The target is a bacterial tetratricopeptide repeat protein: MCPYLTEPVDHLLRPLFEKRTINETMPGLVTQGPGDPELVNLVRDYVRQEPIASKPELVAALWLYVDELDESHKVSQGIETPTGSYWHAIMHRREGDFDNARHWYRRVGIHPAQSRITSAGGGAGSGTAIGPFDPIDFVDRVERAVRRGDTDLPELVAIQRREWRTLFEWCLEHL

The starting design is an 81-residue minibinder: REELERRVLQRLVELAQQRKAGEIDIDEFNDKAQAIQIDAAAKGIDIRSIPGYKRVRDRLRRERRLPSMIEVLLEYARVNQ

Backbone model:
């Protein structure tokens, strides 16, 4: 069967995900880069290839996956959709510009992918069984942890990875 | 190119100064700064790559660890008078 978008992208990206799994990537809540050069080179190659090259939401996501925030920002700042605002907000949260992150999360509005994000790591009153993922609350929790020096708090890193994965999978299904 | 980069940074600095003075709120700052950045990008300019901006951001990252764009812009203005 000739792969459709989801299937061709899964095959194309397999070397990246085998070298750095979702449980290994983005190990810090904030990053100043640079990403691992081998992984960065893979992403640089993939973002020039179809079907990824013509789908900037995927490009922005892959740069985030490898901690290349400035490269992601170049792309996401120009995507004038709620999904583009979402990747843009994640980039700012990951760089530690928390006010800017909240600004762009507010521009997202209600995104269909949010109902798929389970926030089981909700300590202070953010339970997944109660309602949809609250990205503003997540930014607040990340900011507090980072200010305390807890830049790799496992509970929050797990949420960060689930958000990325869920939004990325949503993009593969719908773009 | 250098002159265009300087003009883009000066416009952003003016916005950051207005925000610091309380003349605009944070959302107005972010909206206007975004418009400037998009216009600059159409001309091939990424503010994060402008040498003066990058030098200040890199220094603040070593010292303060998580500078916002406003903090970088205000420091850029301070060291360039």
């Amino acid at each position: 069967m000739c792969p459709y978008l989801t299937e061709p992208v899964d095959h194309l990206l397999r070397p990246l995900f085998e070298k750095r799994t979702i449980n290994e990537t983005m190990p810090g809540l904030v990053t100043q880069g640079p990403g691992d050069p081998e992984l960065v080179n893979l992403v640089r190659d993939y973002v020039r290839q179809e079907p990824i090259a013509s789908k900037p939401e995927l490009v922005a996501a892959l740069w985030l996956y490898v901690d290349e925030l400035d490269e992601s920002h170049k792309v996401s700042q120009g995507i004038e959709t709620p999904t583009g605002s979402y990747w843009h907000a994640i980039m700012h949260r990951r760089e530690g510009d928390f006010d800017n992150a909240r600004h762009w999360y507010r521009r997202v509005g209600i995104h269909p992918a949010q109902s798929r994000i389970t926030s089981a790591g909700g300590g202070a009153g953010s339970g997944t069984a109660i309602g949809p993922f609250d990205p503003i609350d997540f930014v607040d929790r990340v900011e507090r942890a980072v200010r305390r020096g807890d830049t790799d708090l496992p509970e929050l890193v797990a949420i960060q990875r689930r958000e990325w994965r869920t939004l990325f999978e949503w993009c593969l299904e719908h773009l | 190119r250098e002159e265009l980069e300087r003009r883009v940074l000066q416009r952003l600095v003016e916005l950051a100064q207005q925000r610091k003075a309380g003349e605009i709120d944070i959302d107005e700052f972010n909206d206007k700064a975004q418009a400037i950045q998009i216009d600059a990008a159409a001309k091939g300019i990424d503010i994060r790559s402008i040498p003066g901006y990058k030098r200040v951001r890199d220094r603040l990252r070593r010292e303060r660890r998580l500078p916002s764009m406003i903090e970088v812009l205000l420091e850029y203005a301070r060291v360039n008078q």

The site is mostly helical. Binder helix 2 lies across target Q77, D99, N100, H103, W104, R106 and R107. The following loop and helix 3 face target D70, H73, K74 and E95, while the stretch from helix 3 into helix 4 reaches target loop residues V30, Q32 and D97. All structures and effects on binding described here are computed, and none has been checked by experiment.

Each round modifies the baseline, meaning the best design so far. Replacements always refer to the binder.

## Round 1: I38H

I38, in helix 2, rests against target Q77. With histidine here, the modelled interface deteriorates sharply. H38 hydrogen bonds to target E80 but gives up the Q77 contact, which suggests that a polar bond competing with water is a poor substitute for isoleucine's packing. I38 stays.

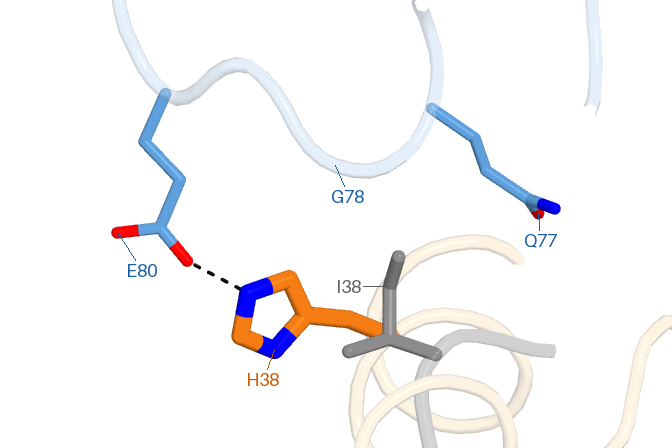
I38H near target Q77, G78 and E80, with the old side chain gray, the new one orange and target residues blue. The close-ups each come from a single predicted structure, whose polar contacts are dashed; only those that persist from model to model count as bonds in the text.

## Round 2: L66I

L66 sits in the loop before helix 4 and touches target V30. Its isomer comes out far behind in the prediction, so the baseline is unchanged. I66 still meets V30 and also reaches target G96, so the contacts do not explain the loss.

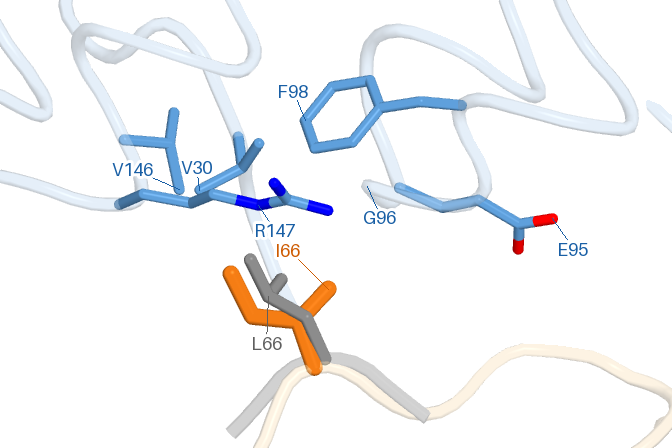
L66I beside target V30, G96 and V146.

## Round 3: D46Y and L66I

This round pairs L66I, next to target V30, with a replacement of D46, a loop residue lying against target K74. Computed binding goes up, and both replacements enter the baseline.

Y46 keeps the K74 contact, I66 touches target V30 and G96, and the backbone of binder R65 loses its hydrogen bond to target Q32. Since L66I alone does badly, the gain points to D46Y, at least alongside I66. The ring may offer a broader surface to the lysine's hydrocarbon stem.

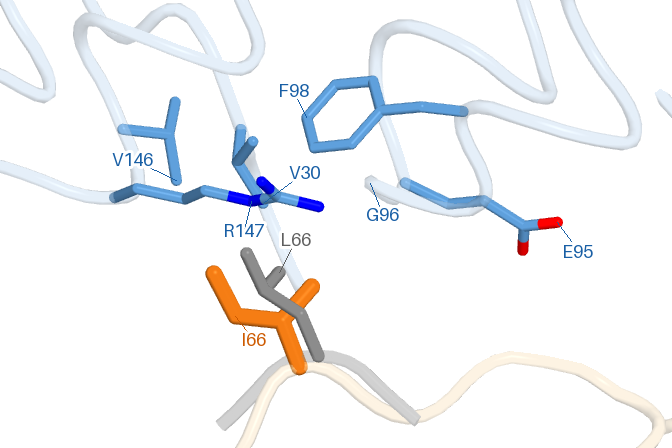
The L66I replacement of this pair, with target V30, G96 and V146.

## Round 4: Q37E

Q37, in helix 2, only grazes target H73 and Q77. Glutamate comes out ahead in the prediction and is carried forward. Its contacts are just as marginal and offer no clear explanation, though a longer-range electrostatic effect is possible.

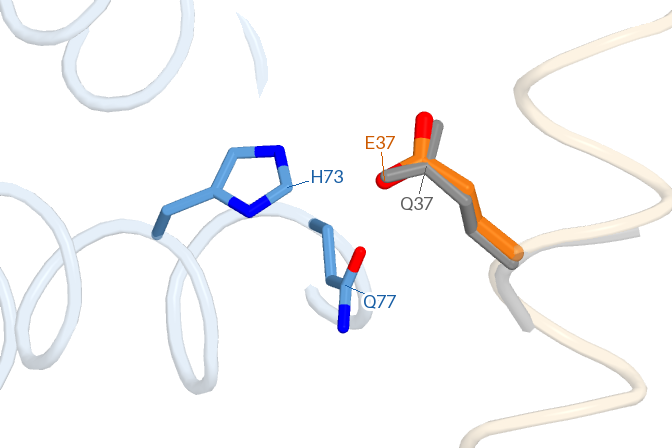
Q37E with target H73 and Q77.

## Round 5: R61T

From helix 3, R61 leans on target Q32. Threonine is predicted to be very damaging, and R61 is retained. T61 hardly reaches Q32, so lost packing is a likely cause. Threonine's branching near the backbone also tends to suit helices poorly.

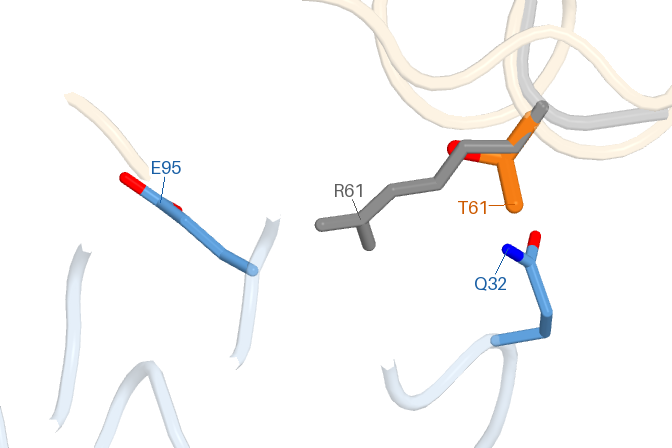
R61T near target Q32 and E95.

## Round 6: Y46L

Leucine takes the place of the tyrosine lying against target K74. Computed binding drops steeply, and the baseline keeps Y46. The variant cannot be placed reliably on the target, so there are no new contacts to interpret. The result suggests that hydrophobicity alone is insufficient here.

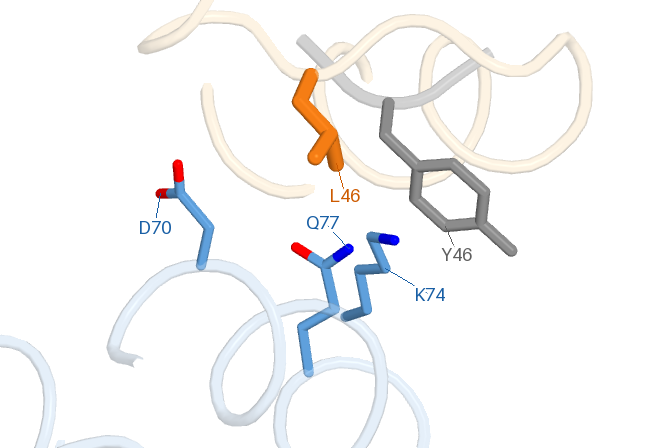
Y46L with target D70, K74 and Q77.

## Round 7: I26K

I26, in helix 2, sits against target D99. The lysine variant falls far behind in the prediction and is dropped. This happens although K26 keeps the contact and forms a salt bridge with D99. Perhaps the ion pair fails to repay the cost of shedding water and immobilizing a flexible side chain.

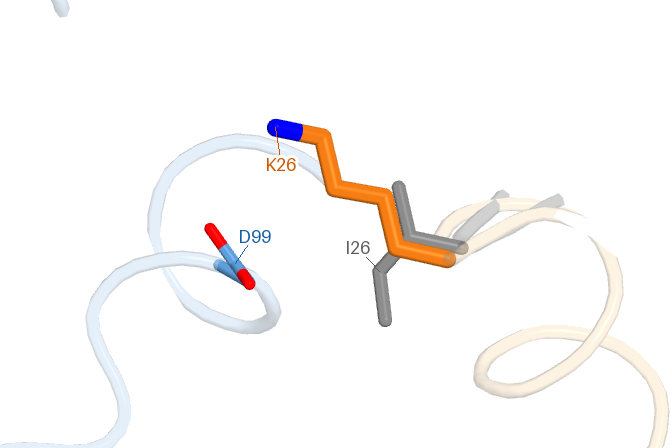
I26K beside target D99.

## Round 8: D31Q

D31, also in helix 2, hydrogen bonds to target H103 and forms a salt bridge with target R107. The modelled interface deteriorates greatly with glutamine, so D31 remains. Q31 only brushes those partners, and the likely problem is that it removes the polar interactions without supplying anything else.

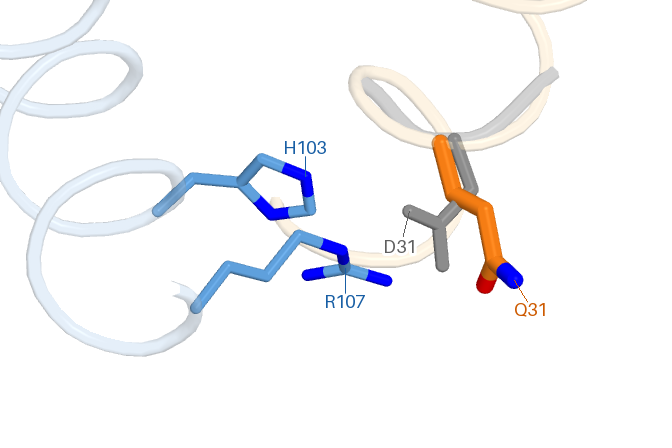
D31Q with target H103 and R107.

## Round 9: Q34H

Q34, a helical turn further along, hydrogen bonds to the backbone of target Q77 and touches target W104. With histidine the modelled interface improves, and H34 joins the baseline. The hydrogen bond is gone, but the ring nestles against both Q77 and W104. A flat, less flexible side chain probably fits well beside the tryptophan.

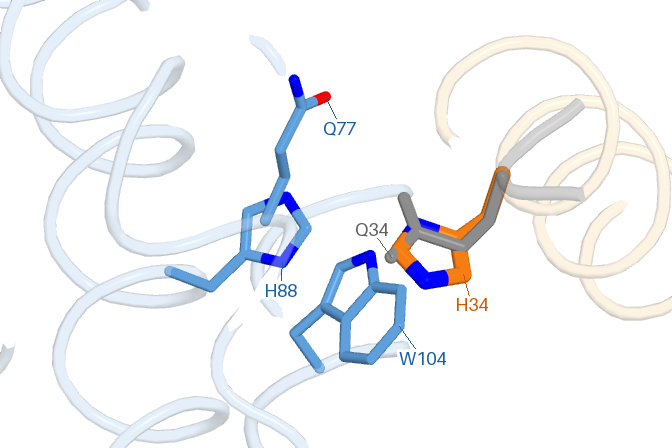
Q34H among target Q77, H88 and W104.

## Round 10: R57E

This replacement reverses the charge of R57, a helix 3 residue that forms a salt bridge with target D70. Computed binding goes down, and arginine stays. E57 loses the bridge and sits near the negative charge of target E95, while binder R48 stops packing against target H73. Repulsion from this acidic patch is a plausible contributor.

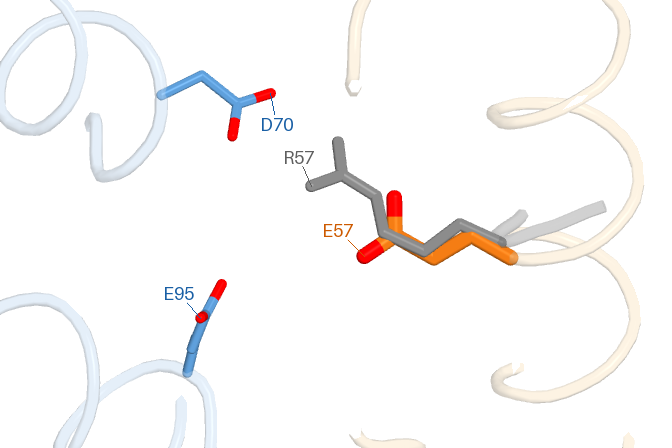
R57E near target D70 and E95.

## Round 11: I66Y

The baseline's I66 contacts target V30 and G96. Tyrosine is predicted to be tolerated, with no clear gain, so I66 is kept. Y66 spreads across target V30, T31 and Q32. Binder R61 and R65 gain backbone hydrogen bonds to Q32, and binder S68 meets target D97. A more extensive interface evidently need not mean stronger predicted binding.

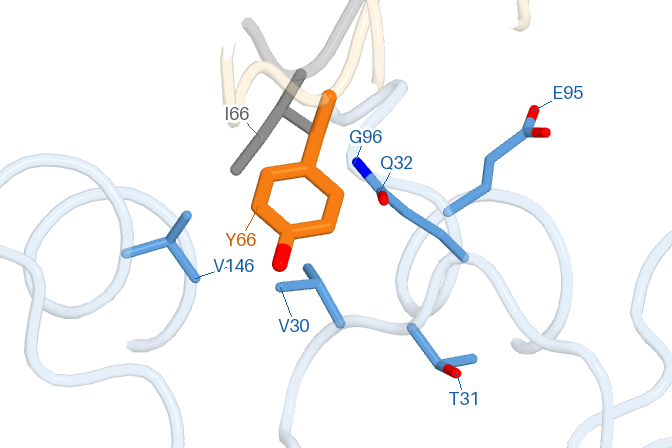
I66Y with target V30, T31, Q32 and G96.

## Round 12: D31W

Tryptophan replaces the aspartate that bonds to target H103 and R107. Computed binding holds about level, and the baseline keeps D31. W31 lies against both partners, so aromatic packing seems to compensate for the lost polar interactions. That would explain the difference from glutamine, which provides little of either.

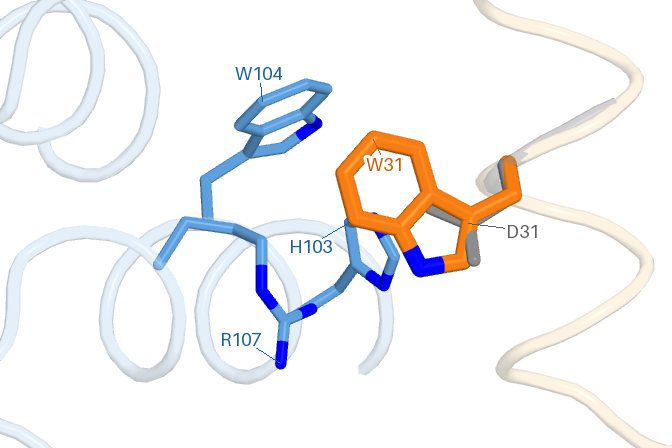
D31W beside target H103, W104 and R107.

## Round 13: N30D and R48M

N30, in helix 2, touches target N100 and H103. The loop residue R48 lies against target D70 and H73, hydrogen bonds to H73, and forms salt bridges with target D70 and E95. The double replacement comes out behind in the prediction, and neither change is kept.

D30 retains asparagine's contacts. M48 touches target D70, H73 and K74 but lacks arginine's polar bonds, while binder S49 gains a hydrogen bond to K74. The lost salt bridges are a plausible cause, but the effects of the two replacements cannot be separated.

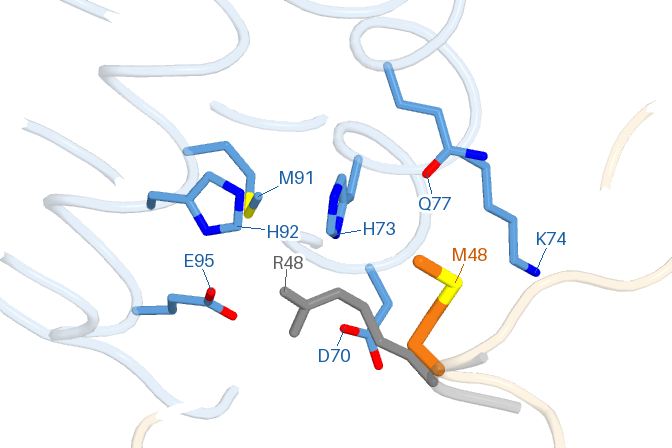
R48M with target D70, H73, K74 and E95.

## Round 14: N30R and I66Y

Here N30, against target N100 and H103, changes together with I66, against target V30 and G96. The combination is predicted to be damaging, leaving the baseline as it is.

R30 keeps both neighbours and adds a hydrogen bond to N100, while Y66 meets target V30, Q32, G96 and V146. Because I66Y alone is neutral, N30R appears responsible, at least in this pairing. Extra positive charge may be unwelcome near target R106 and R107, although the contacts show no direct repulsion.

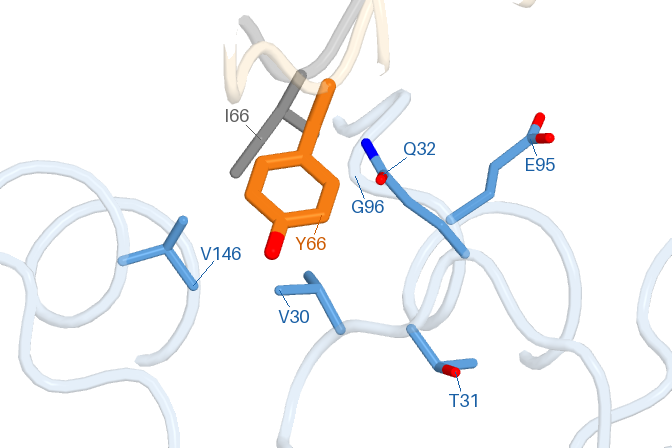
I66Y among target V30, Q32, G96 and V146.

## Round 15: R57W

A large aromatic residue replaces the arginine paired with target D70. The modelled interface deteriorates, and R57 stays. W57 finds no consistent partner, and binder R48 loses its D70 salt bridge and its packing against target D70 and H73. Binder Y46 gains hydrogen bonds to both and packs against D70, apparently without making up the difference. Both replacements of R57 disturb R48, suggesting that these arginines work together.

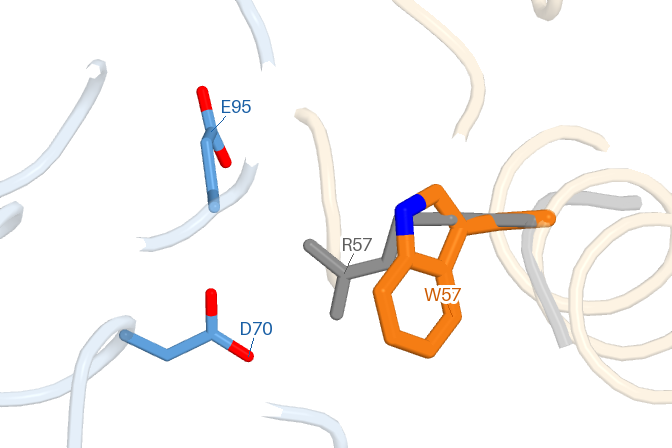
R57W near target D70 and E95.

## Round 16: N30M

Methionine replaces the asparagine resting on target N100 and H103. The prediction is essentially a tie, so N30 remains. M30 keeps those contacts and extends to target D99, which suggests that the asparagine's amide is dispensable.

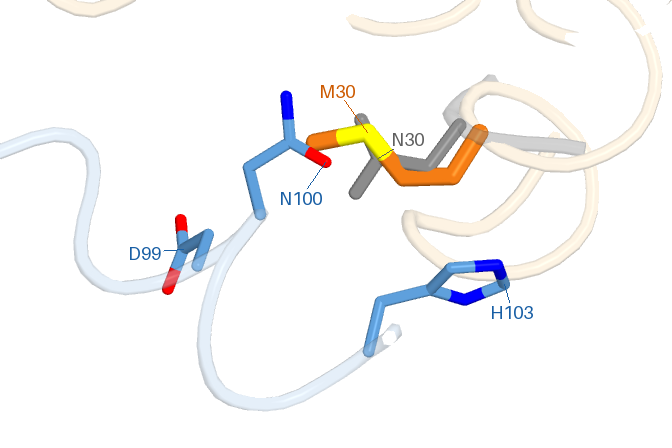
N30M with target D99, N100 and H103.

## The resulting design and what the target favors

The best design carries Q34H, Q37E, D46Y and L66I. It comes out far ahead of the start in the prediction, and its interface is modelled with confidence.

Its sequence is: REELERRVLQRLVELAQQRKAGEIDIDEFNDKAHAIEIDAAAKGIYIRSIPGYKRVRDRLRRERRIPSMIEVLLEYARVNQ

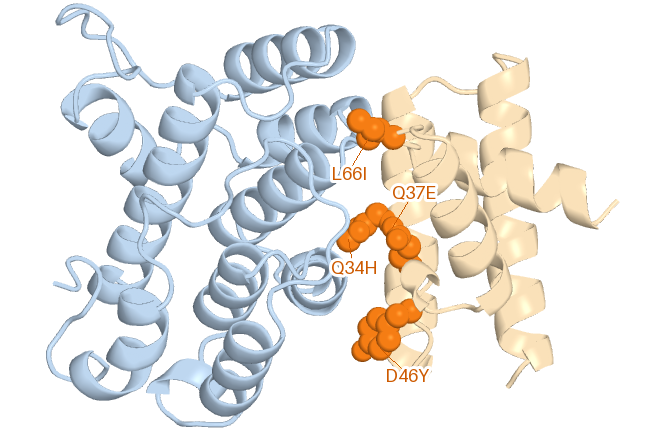
The final complex, with the target pale blue, the binder pale orange and side chains that differ from the start as orange spheres.

Along binder helix 2, the predictions favor isoleucine at 26 and 38, against target D99 and Q77, and histidine at 34 beside target W104. Binder position 31 should engage target H103 and R107, through either aspartate's polar bonds or tryptophan's broad face. Binder D27 bonds to target H103 and R106, though its importance is untested. Glutamate is preferred to glutamine at binder position 37, and position 30 accepts asparagine or methionine.

Further along the binder, the predictions favor tyrosine at 46 against target K74 and arginine at 57 facing the acidic patch of target D70 and E95, probably with R48 alongside it. Binder R61 supplies the reach to target Q32. Binder position 66 is less settled: isoleucine and tyrosine perform alike, and leucine, much better than isoleucine in the starting design, is untested with Y46.

The predictions argue against removing positive charge opposite the acidic patch, and against binder Q31, L46, T61 and probably R30. They also discourage swapping either interface isoleucine of helix 2 for a polar residue merely to gain a hydrogen bond or salt bridge.